# Side-chain swaps in a nanobody directed at Rus resolvase

The target is the Rus Holliday junction resolvase from Caudoviricetes.

Target sequence: MDCLCRVDEHDQLVYRLEFAQRPWTTNAERAGNRWERAELVKTWRSAFHVLAKSEKIPEMEWITVTVEPHQKGGRLQDVGACNPAVKAAVDGIVDAGVLPDDSSQYMKSLLFLPPQNDRNSLVLYIRGAKKERAR

Starting nanobody, numbered sequentially along the chain: EVQLVESGGGLVQPGGSLRLSCAASGGTSDNNLMGWFRQAPGKEREFVAAIIINIGFAAYADSVKGRFTISADNSKNTAYLQMNSLKPEDTAVYYCAKGRDYDAYDWGQGTLVTVSS

Predicted starting complex, target first:
Amino acid sequence: MDCLCRVDEHDQLVYRLEFAQRPWTTNAERAGNRWERAELVKTWRSAFHVLAKSEKIPEMEWITVTVEPHQKGGRLQDVGACNPAVKAAVDGIVDAGVLPDDSSQYMKSLLFLPPQNDRNSLVLYIRGAKKERAR
Amino acid sequence: EVQLVESGGGLVQPGGSLRLSCAASGGTSDNNLMGWFRQAPGKEREFVAAIIINIGFAAYADSVKGRFTISADNSKNTAYLQMNSLKPEDTAVYYCAKGRDYDAYDWGQGTLVTVSS
Repeated sequence: MDCLCRVDEHDQLVYRLEFAQRPWTTNAERAGNRWERAELVKTWRSAFHVLAKSEKIPEMEWITVTVEPHQKGGRLQDVGACNPAVKAAVDGIVDAGVLPDDSSQYMKSLLFLPPQNDRNSLVLYIRGAKKERAR
Repeated sequence: EVQLVESGGGLVQPGGSLRLSCAASGGTSDNNLMGWFRQAPGKEREFVAAIIINIGFAAYADSVKGRFTISADNSKNTAYLQMNSLKPEDTAVYYCAKGRDYDAYDWGQGTLVTVSS
């Protein structure tokens, strides 16, 4: 029985992906129209697809993701408010071949840090174990 | 159906430069992702660089950072790869790629770049 819910950092690969755009929030998503949302999703999904390829992230058995949002100016978004942008970003990571899908079998956890007020950016820390090939 | 036409390959000495172009035409793809992969003899095709045309976001493989620059002309549906400080290890067939769906690409026929004395 697997009773472990934590990650062993000594057995993990760690990758840092950064997209220099402010992540949109649940409130902003509700205020926009559907084709504006579709365009945002497509852009962010493609950006993280490219970022994962550029970092040569291998196929992984599982991953965890730590979310570090950044914004320059304005009222700081609530913790977790940027989940729509993160969903698009994770879809891009899946598109790059890092995981077969983002189901709980492969995507073990998602941790949202508080936003920092310094620059417009989203940083994801991807942790996981490289998939071992037979032979 | 999207057609990709590459140009600009050739023979160049180490330290030289080349500029590759890839013009996309036809098809109804709304994906703004264009990029370059390369394949040397006996090796797998590897990522070189990509750009999201409508916002100008670009990313590079570590092996080419600082030497190669990808750019795009959004009005012409064309991506460019400026390759400077070329090394023999850059010798490959360079393939233009354009995103079709989220996890699929349309590919050009490739253009040969040879870097040798």

All structures and binding outcomes described here are computed predictions, and none has been measured.

## Step 1. D30G/I52F/D103L

The nanobody carrying D30G/I52F/D103L ranks far lower than the starting design, which remains the parent. Originally, binder D30 makes a backbone hydrogen bond with target K42, I52 rests against target S46 and A47, and D103 meets target D95. The variant cannot be placed reliably, leaving the cause unresolved.

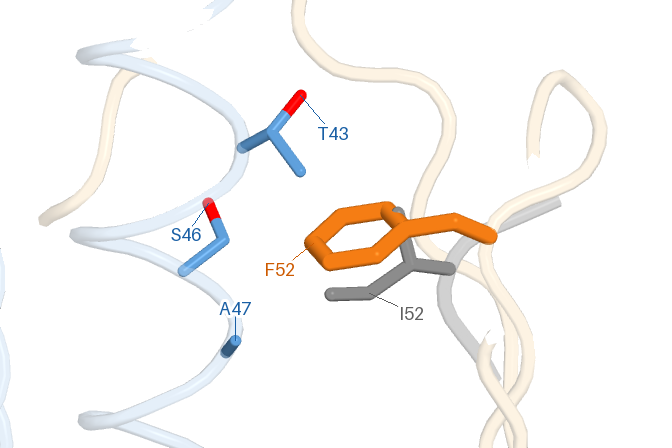
I52F near target T43, S46 and A47, with the old side chain gray, the new one orange and target residues blue. Throughout, dashed lines are the polar contacts of just the one model drawn; the discussion ignores those that don't recur across predictions.

## Step 2. I52T/Y102Q/D103R

I52T/Y102Q/D103R brings a large predicted loss. It makes binder position 52 more polar, removes the ring lying against target R45, and reverses the charge beside target D95. Arginine could in principle pair with that aspartate, but no dependable complex emerges to support this.

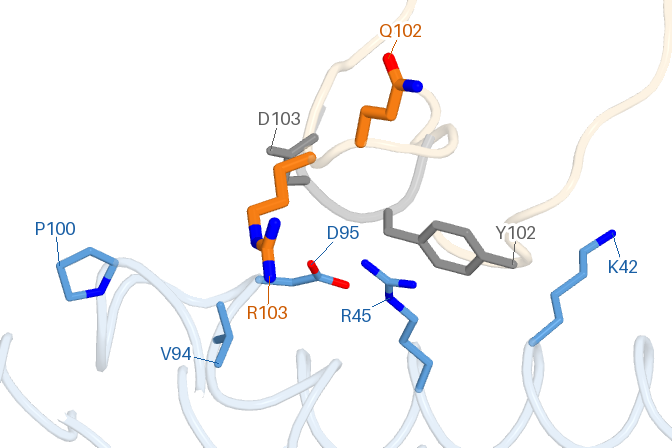
D103R and Y102Q with target K42, R45, V94, D95 and P100.

## Step 3. L33S/I55F/Y102L

Predicted affinity falls sharply with L33S/I55F/Y102L. The parent's L33, I55 and Y102 contact target V50, F19 and R45, respectively. Serine offers less nonpolar surface and the other swaps alter shape, which may spoil the fit, although the new contacts are uncertain.

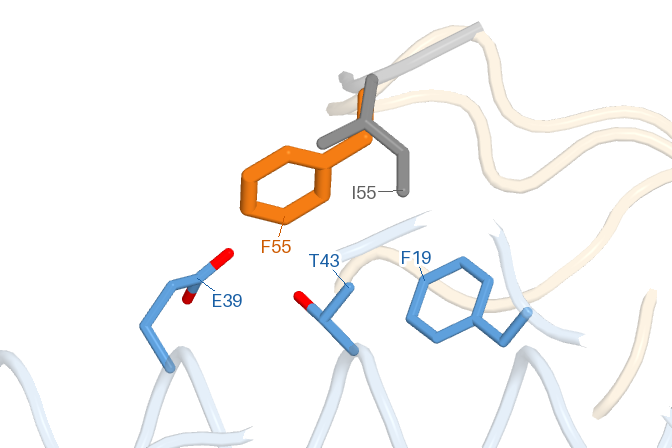
I55F beside target F19, E39 and T43.

## Step 4. I52V

I52V, in the binder's CDR2 loop, ranks higher and becomes the parent. Valine is one carbon smaller but still touches target S46 and A47. Elsewhere, binder N32 and N54 gain hydrogen bonds to target S46 and T43, respectively, and binder L33 reaches target H49. The smaller side chain plausibly lets neighbouring residues settle against the target helix.

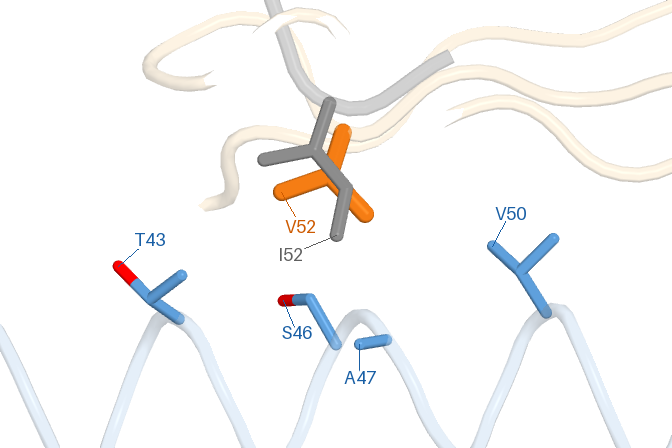
I52V among target T43, S46, A47 and V50.

## Step 5. V52S/Y102V/D103S

With V52S/Y102V/D103S, predicted affinity is much lower. The binder gives up its valine against target S46 and A47, its tyrosine against target R45, and an aspartate that only grazes target D95. Lost packing is a possible cause, but the variant has no trustworthy placement.

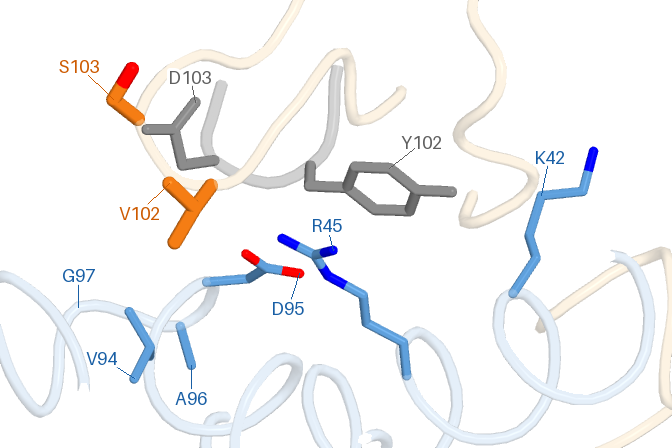
Y102V and D103S laid onto the parent's pose, near target K42, R45 and D95.

## Step 6. N31S/D103S

N31S/D103S gives a predicted gain, and both swaps are carried forward. In CDR1, S31 brushes target K42, where asparagine had no stable contact. In CDR3, S103 sits more fully against target D95 than aspartate did. Relief of repulsion between two acids is a reasonable explanation, though neither swap is tested alone.

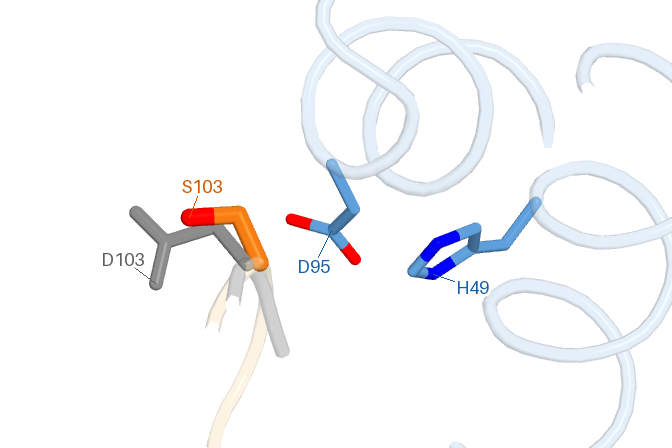
D103S with target H49 and D95.

## Step 7. N32K/F57L/A59N

N32K/F57L/A59N ranks far below the parent. There, binder N32 leans on target K42 and hydrogen-bonds to target S46, F57 nestles among target F19, A47 and L51, and A59 skims target V50 and S54. Both polar and hydrophobic contacts are at stake, but the variant's position is too uncertain to say which suffer.

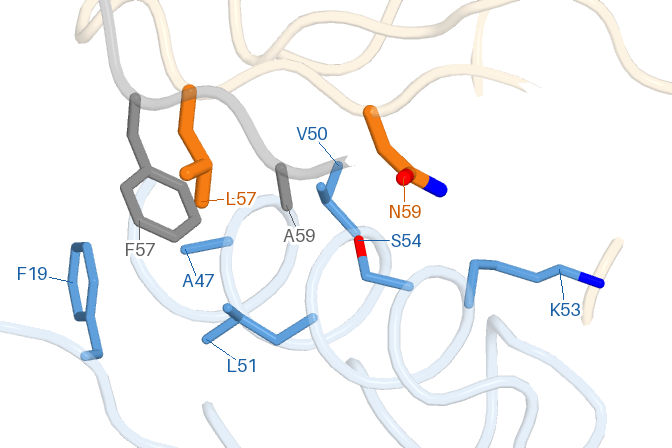
F57L and A59N near target F19, A47, V50, L51 and S54.

## Step 8. D30E/N32G/F57L

A large predicted loss follows D30E/N32G/F57L, with no credible binding arrangement. The acid beside target K42 lengthens, glycine removes the side chain bonded to target S46, and leucine replaces the ring against target F19, A47 and L51. Leucine may fill that patch poorly, but its effect is not isolated.

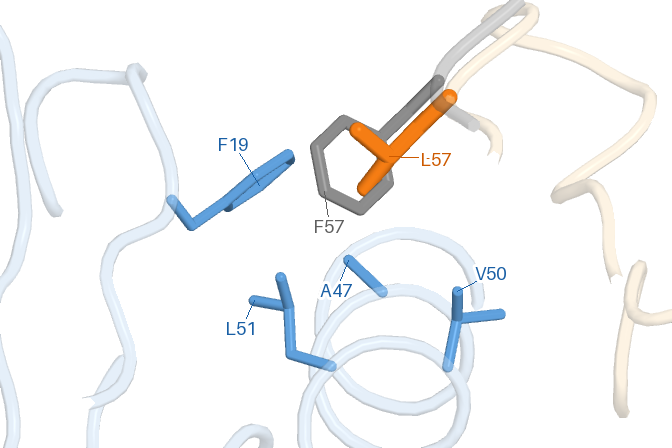
F57L with target F19, A47, V50 and L51.

## Step 9. N54G/A59P/S103G

Predicted affinity is essentially unchanged by N54G/A59P/S103G, so the parent stays. Binder P59 makes fuller contact than alanine, resting on target V50 and L51. However, G54 loses the hydrogen bond to target T43, G103 only grazes target H49 and D95, and binder Y102 leaves target R45. The added packing may offset these losses.

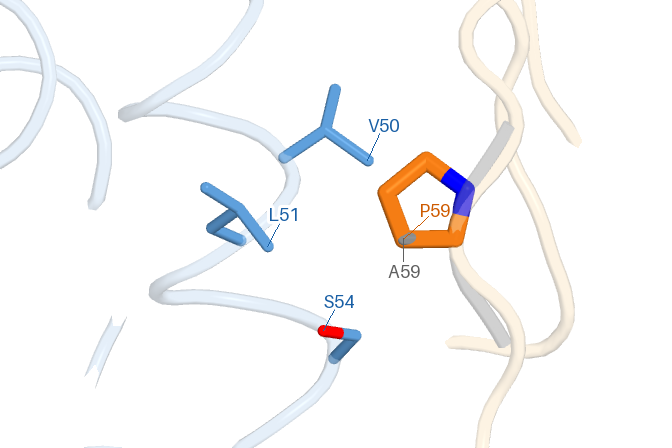
A59P beside target V50, L51 and S54.

## Step 10. D30E/S31D/Y105R

Predicted affinity falls steeply with D30E/S31D/Y105R. Binder E30 keeps the backbone bond to target K42, but D31 has no lasting contact, and R105 loses tyrosine's hydrogen bond and packing with target H49. Binder Y102 and S103 leave target R45 and D95, and the salt bridge from binder E46 to target K56 breaks. Binder N54 gains a bond to target E39, while binder R100 meets target D95 but approaches the like-charged target R45. Lost contacts and repulsion may both contribute.

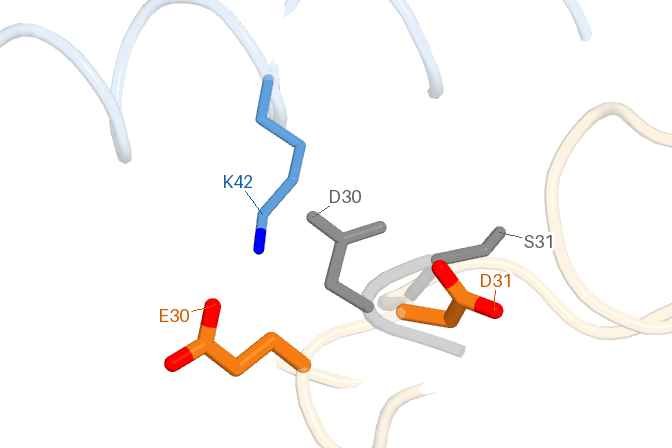
D30E and S31D beside target K42.

## Step 11. N32R/V52S/Y102R

N32R/V52S/Y102R ranks much lower. Long, positive arginines replace binder residues that touch target K42 and R45, and serine replaces the valine against target S46. Charge repulsion is plausible, but remains conjecture without a reliable model of the complex.

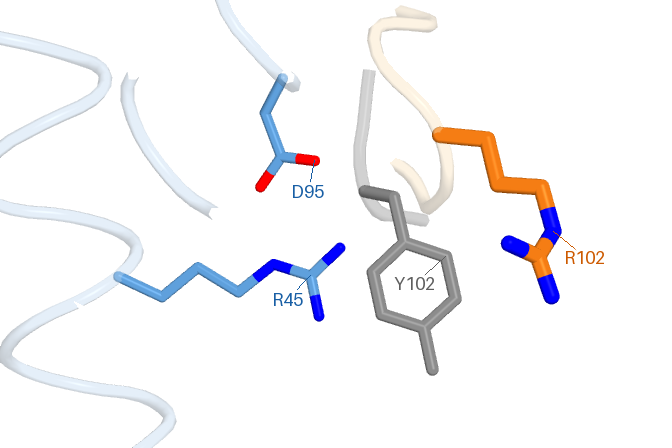
Y102R laid onto the parent's pose, with target R45 and D95.

## Step 12. D30T/N32K/S103R

For D30T/N32K/S103R, predicted affinity is far lower. Binder K32 forms a salt bridge with target E39, still touches target K42 and now makes a backbone bond with target S46. Binder R103 lies against target D95 and G97. Yet T30 loses the backbone bond to target K42, and binder E46 parts from target K56. The new contacts apparently fail to compensate.

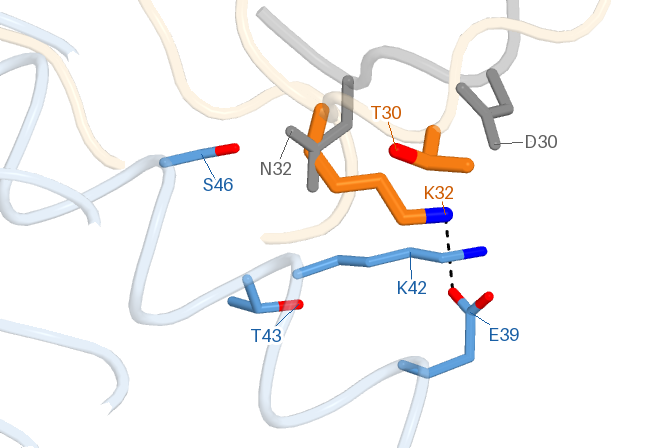
N32K and D30T with target E39, K42, T43 and S46.

## Step 13. D30S/D101Y/Y102F

D30S/D101Y/Y102F produces a large predicted loss. Binder S30 retains the backbone bond to target K42. Previously unengaged, position 101 takes over Y102's packing against target R45 and D95, while F102 makes a backbone bond with that aspartate. Hydrogen bonds to target S46 rearrange, and binder S103 and E46 lose target D95 and K56, respectively. This reorganization may cost more than the extra ring supplies.

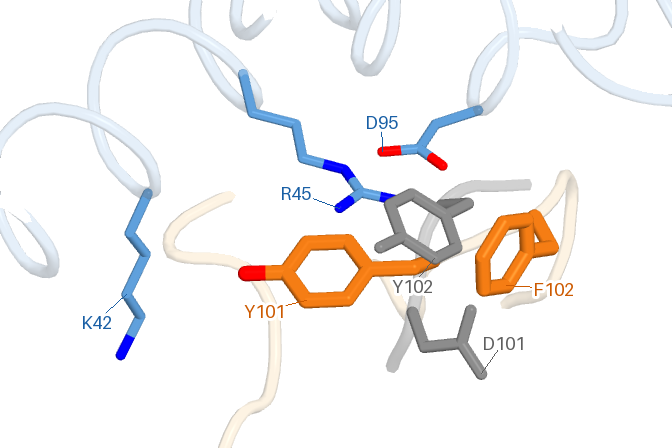
Y102F and D101Y near target K42, R45 and D95, with the parent laid onto the new pose.

## Step 14. D30S/L33I/I53T

Predicted affinity rises with D30S/L33I/I53T, which becomes the parent. Binder I33 keeps leucine's contacts with target H49 and V50 and adds target S46. S30 preserves the backbone bond to target K42, and position 53 has no persistent contact before or after. Isoleucine's branching may suit the helix better, although the gain belongs to the swaps jointly.

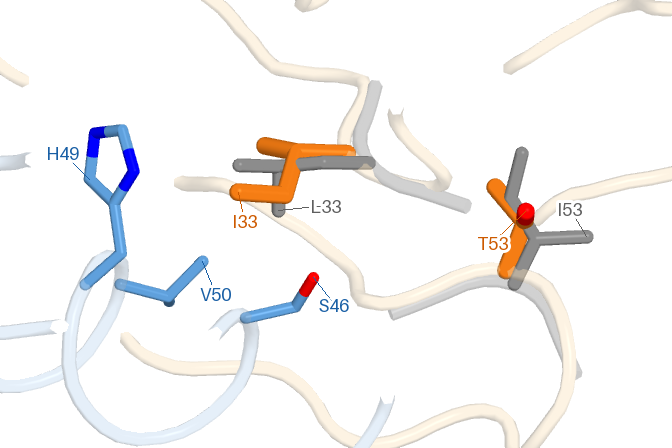
L33I and I53T with target S46, H49 and V50.

## Step 15. V52W/A59T

V52W/A59T ranks far lower and yields no convincing complex. The parent's V52 sits against target S46, while A59 lightly touches target V50, L51 and S54. Tryptophan may crowd the helix, consistent with the predicted benefit of trimming isoleucine, but threonine could also contribute.

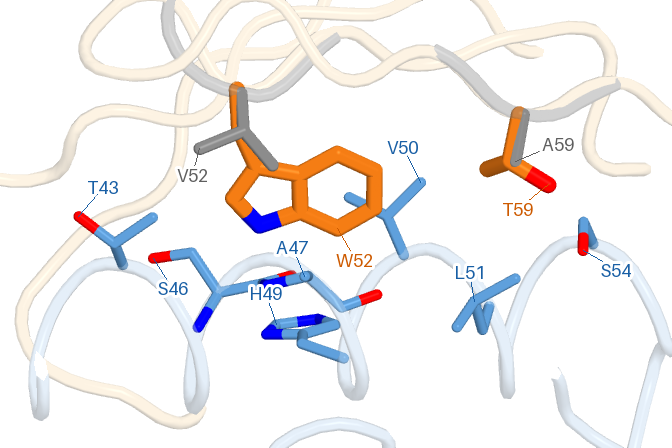
V52W and A59T laid onto the parent's pose, near target S46, A47, V50, L51 and S54.

## Step 16. I55T/F57P/S103G

I55T/F57P/S103G leads to a large predicted loss. It replaces both binder hydrophobes touching target F19 and removes the serine side chain against target D95. No dependable new contacts can be assigned. Because S103G is tolerated within the step 9 combination, suspicion falls more on the CDR2 swaps.

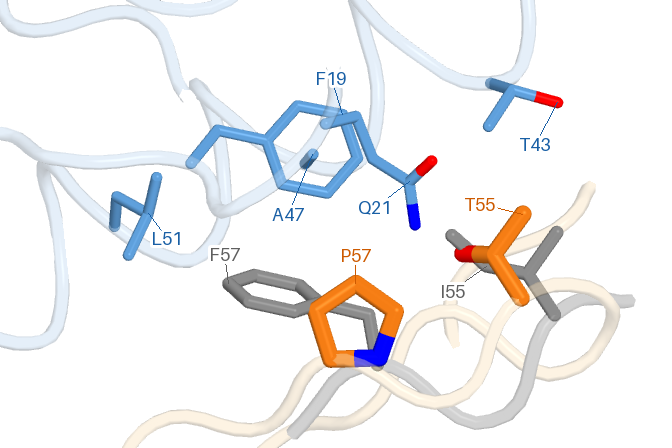
F57P and I55T with target F19, Q21, T43, A47 and L51.

## The resulting design and what the target favors

The best design comes from step 14. It carries D30S/N31S/L33I/I52V/I53T/D103S, ranks far higher than the start, and has a confidently predicted interface.

Final sequence: EVQLVESGGGLVQPGGSLRLSCAASGGTSSSNIMGWFRQAPGKEREFVAAIVTNIGFAAYADSVKGRFTISADNSKNTAYLQMNSLKPEDTAVYYCAKGRDYSAYDWGQGTLVTVSS

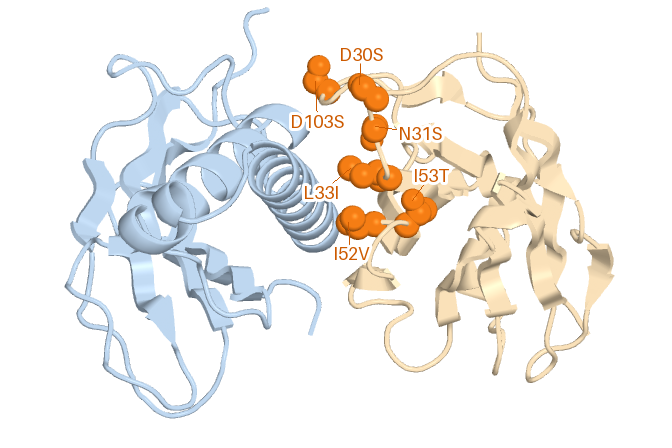
The final complex, with the target pale blue, the binder pale orange and side chains that differ from the start as orange spheres.

The predictions favor compact nonpolar side chains against the target helix: binder V52 at target S46, and I33 across target S46, H49 and V50. Only valine's benefit is isolated by a single swap. Larger hydrophobes, binder I55 and F57, cover the patch around target F19, while framework F47 rests on target K53 and S54.

Polar contacts surround this core. Binder N32 bonds to target S46, N54 to target E39 and T43, and E46 pairs with target K56. Binder position 30 makes a backbone bond with target K42 and accepts serine. In CDR3, the predictions favor tyrosines at 102 and 105 to engage target R45 and H49, and a small, neutral serine at 103 beside target D95.

The predictions disfavor combinations that put bulky or polar residues at binder position 52, replace N32, or remove the rings at 57, 102 or 105. Every variant that introduces lysine or arginine also ranks far lower. These cautions come from grouped swaps, so the cost of each alone remains uncertain.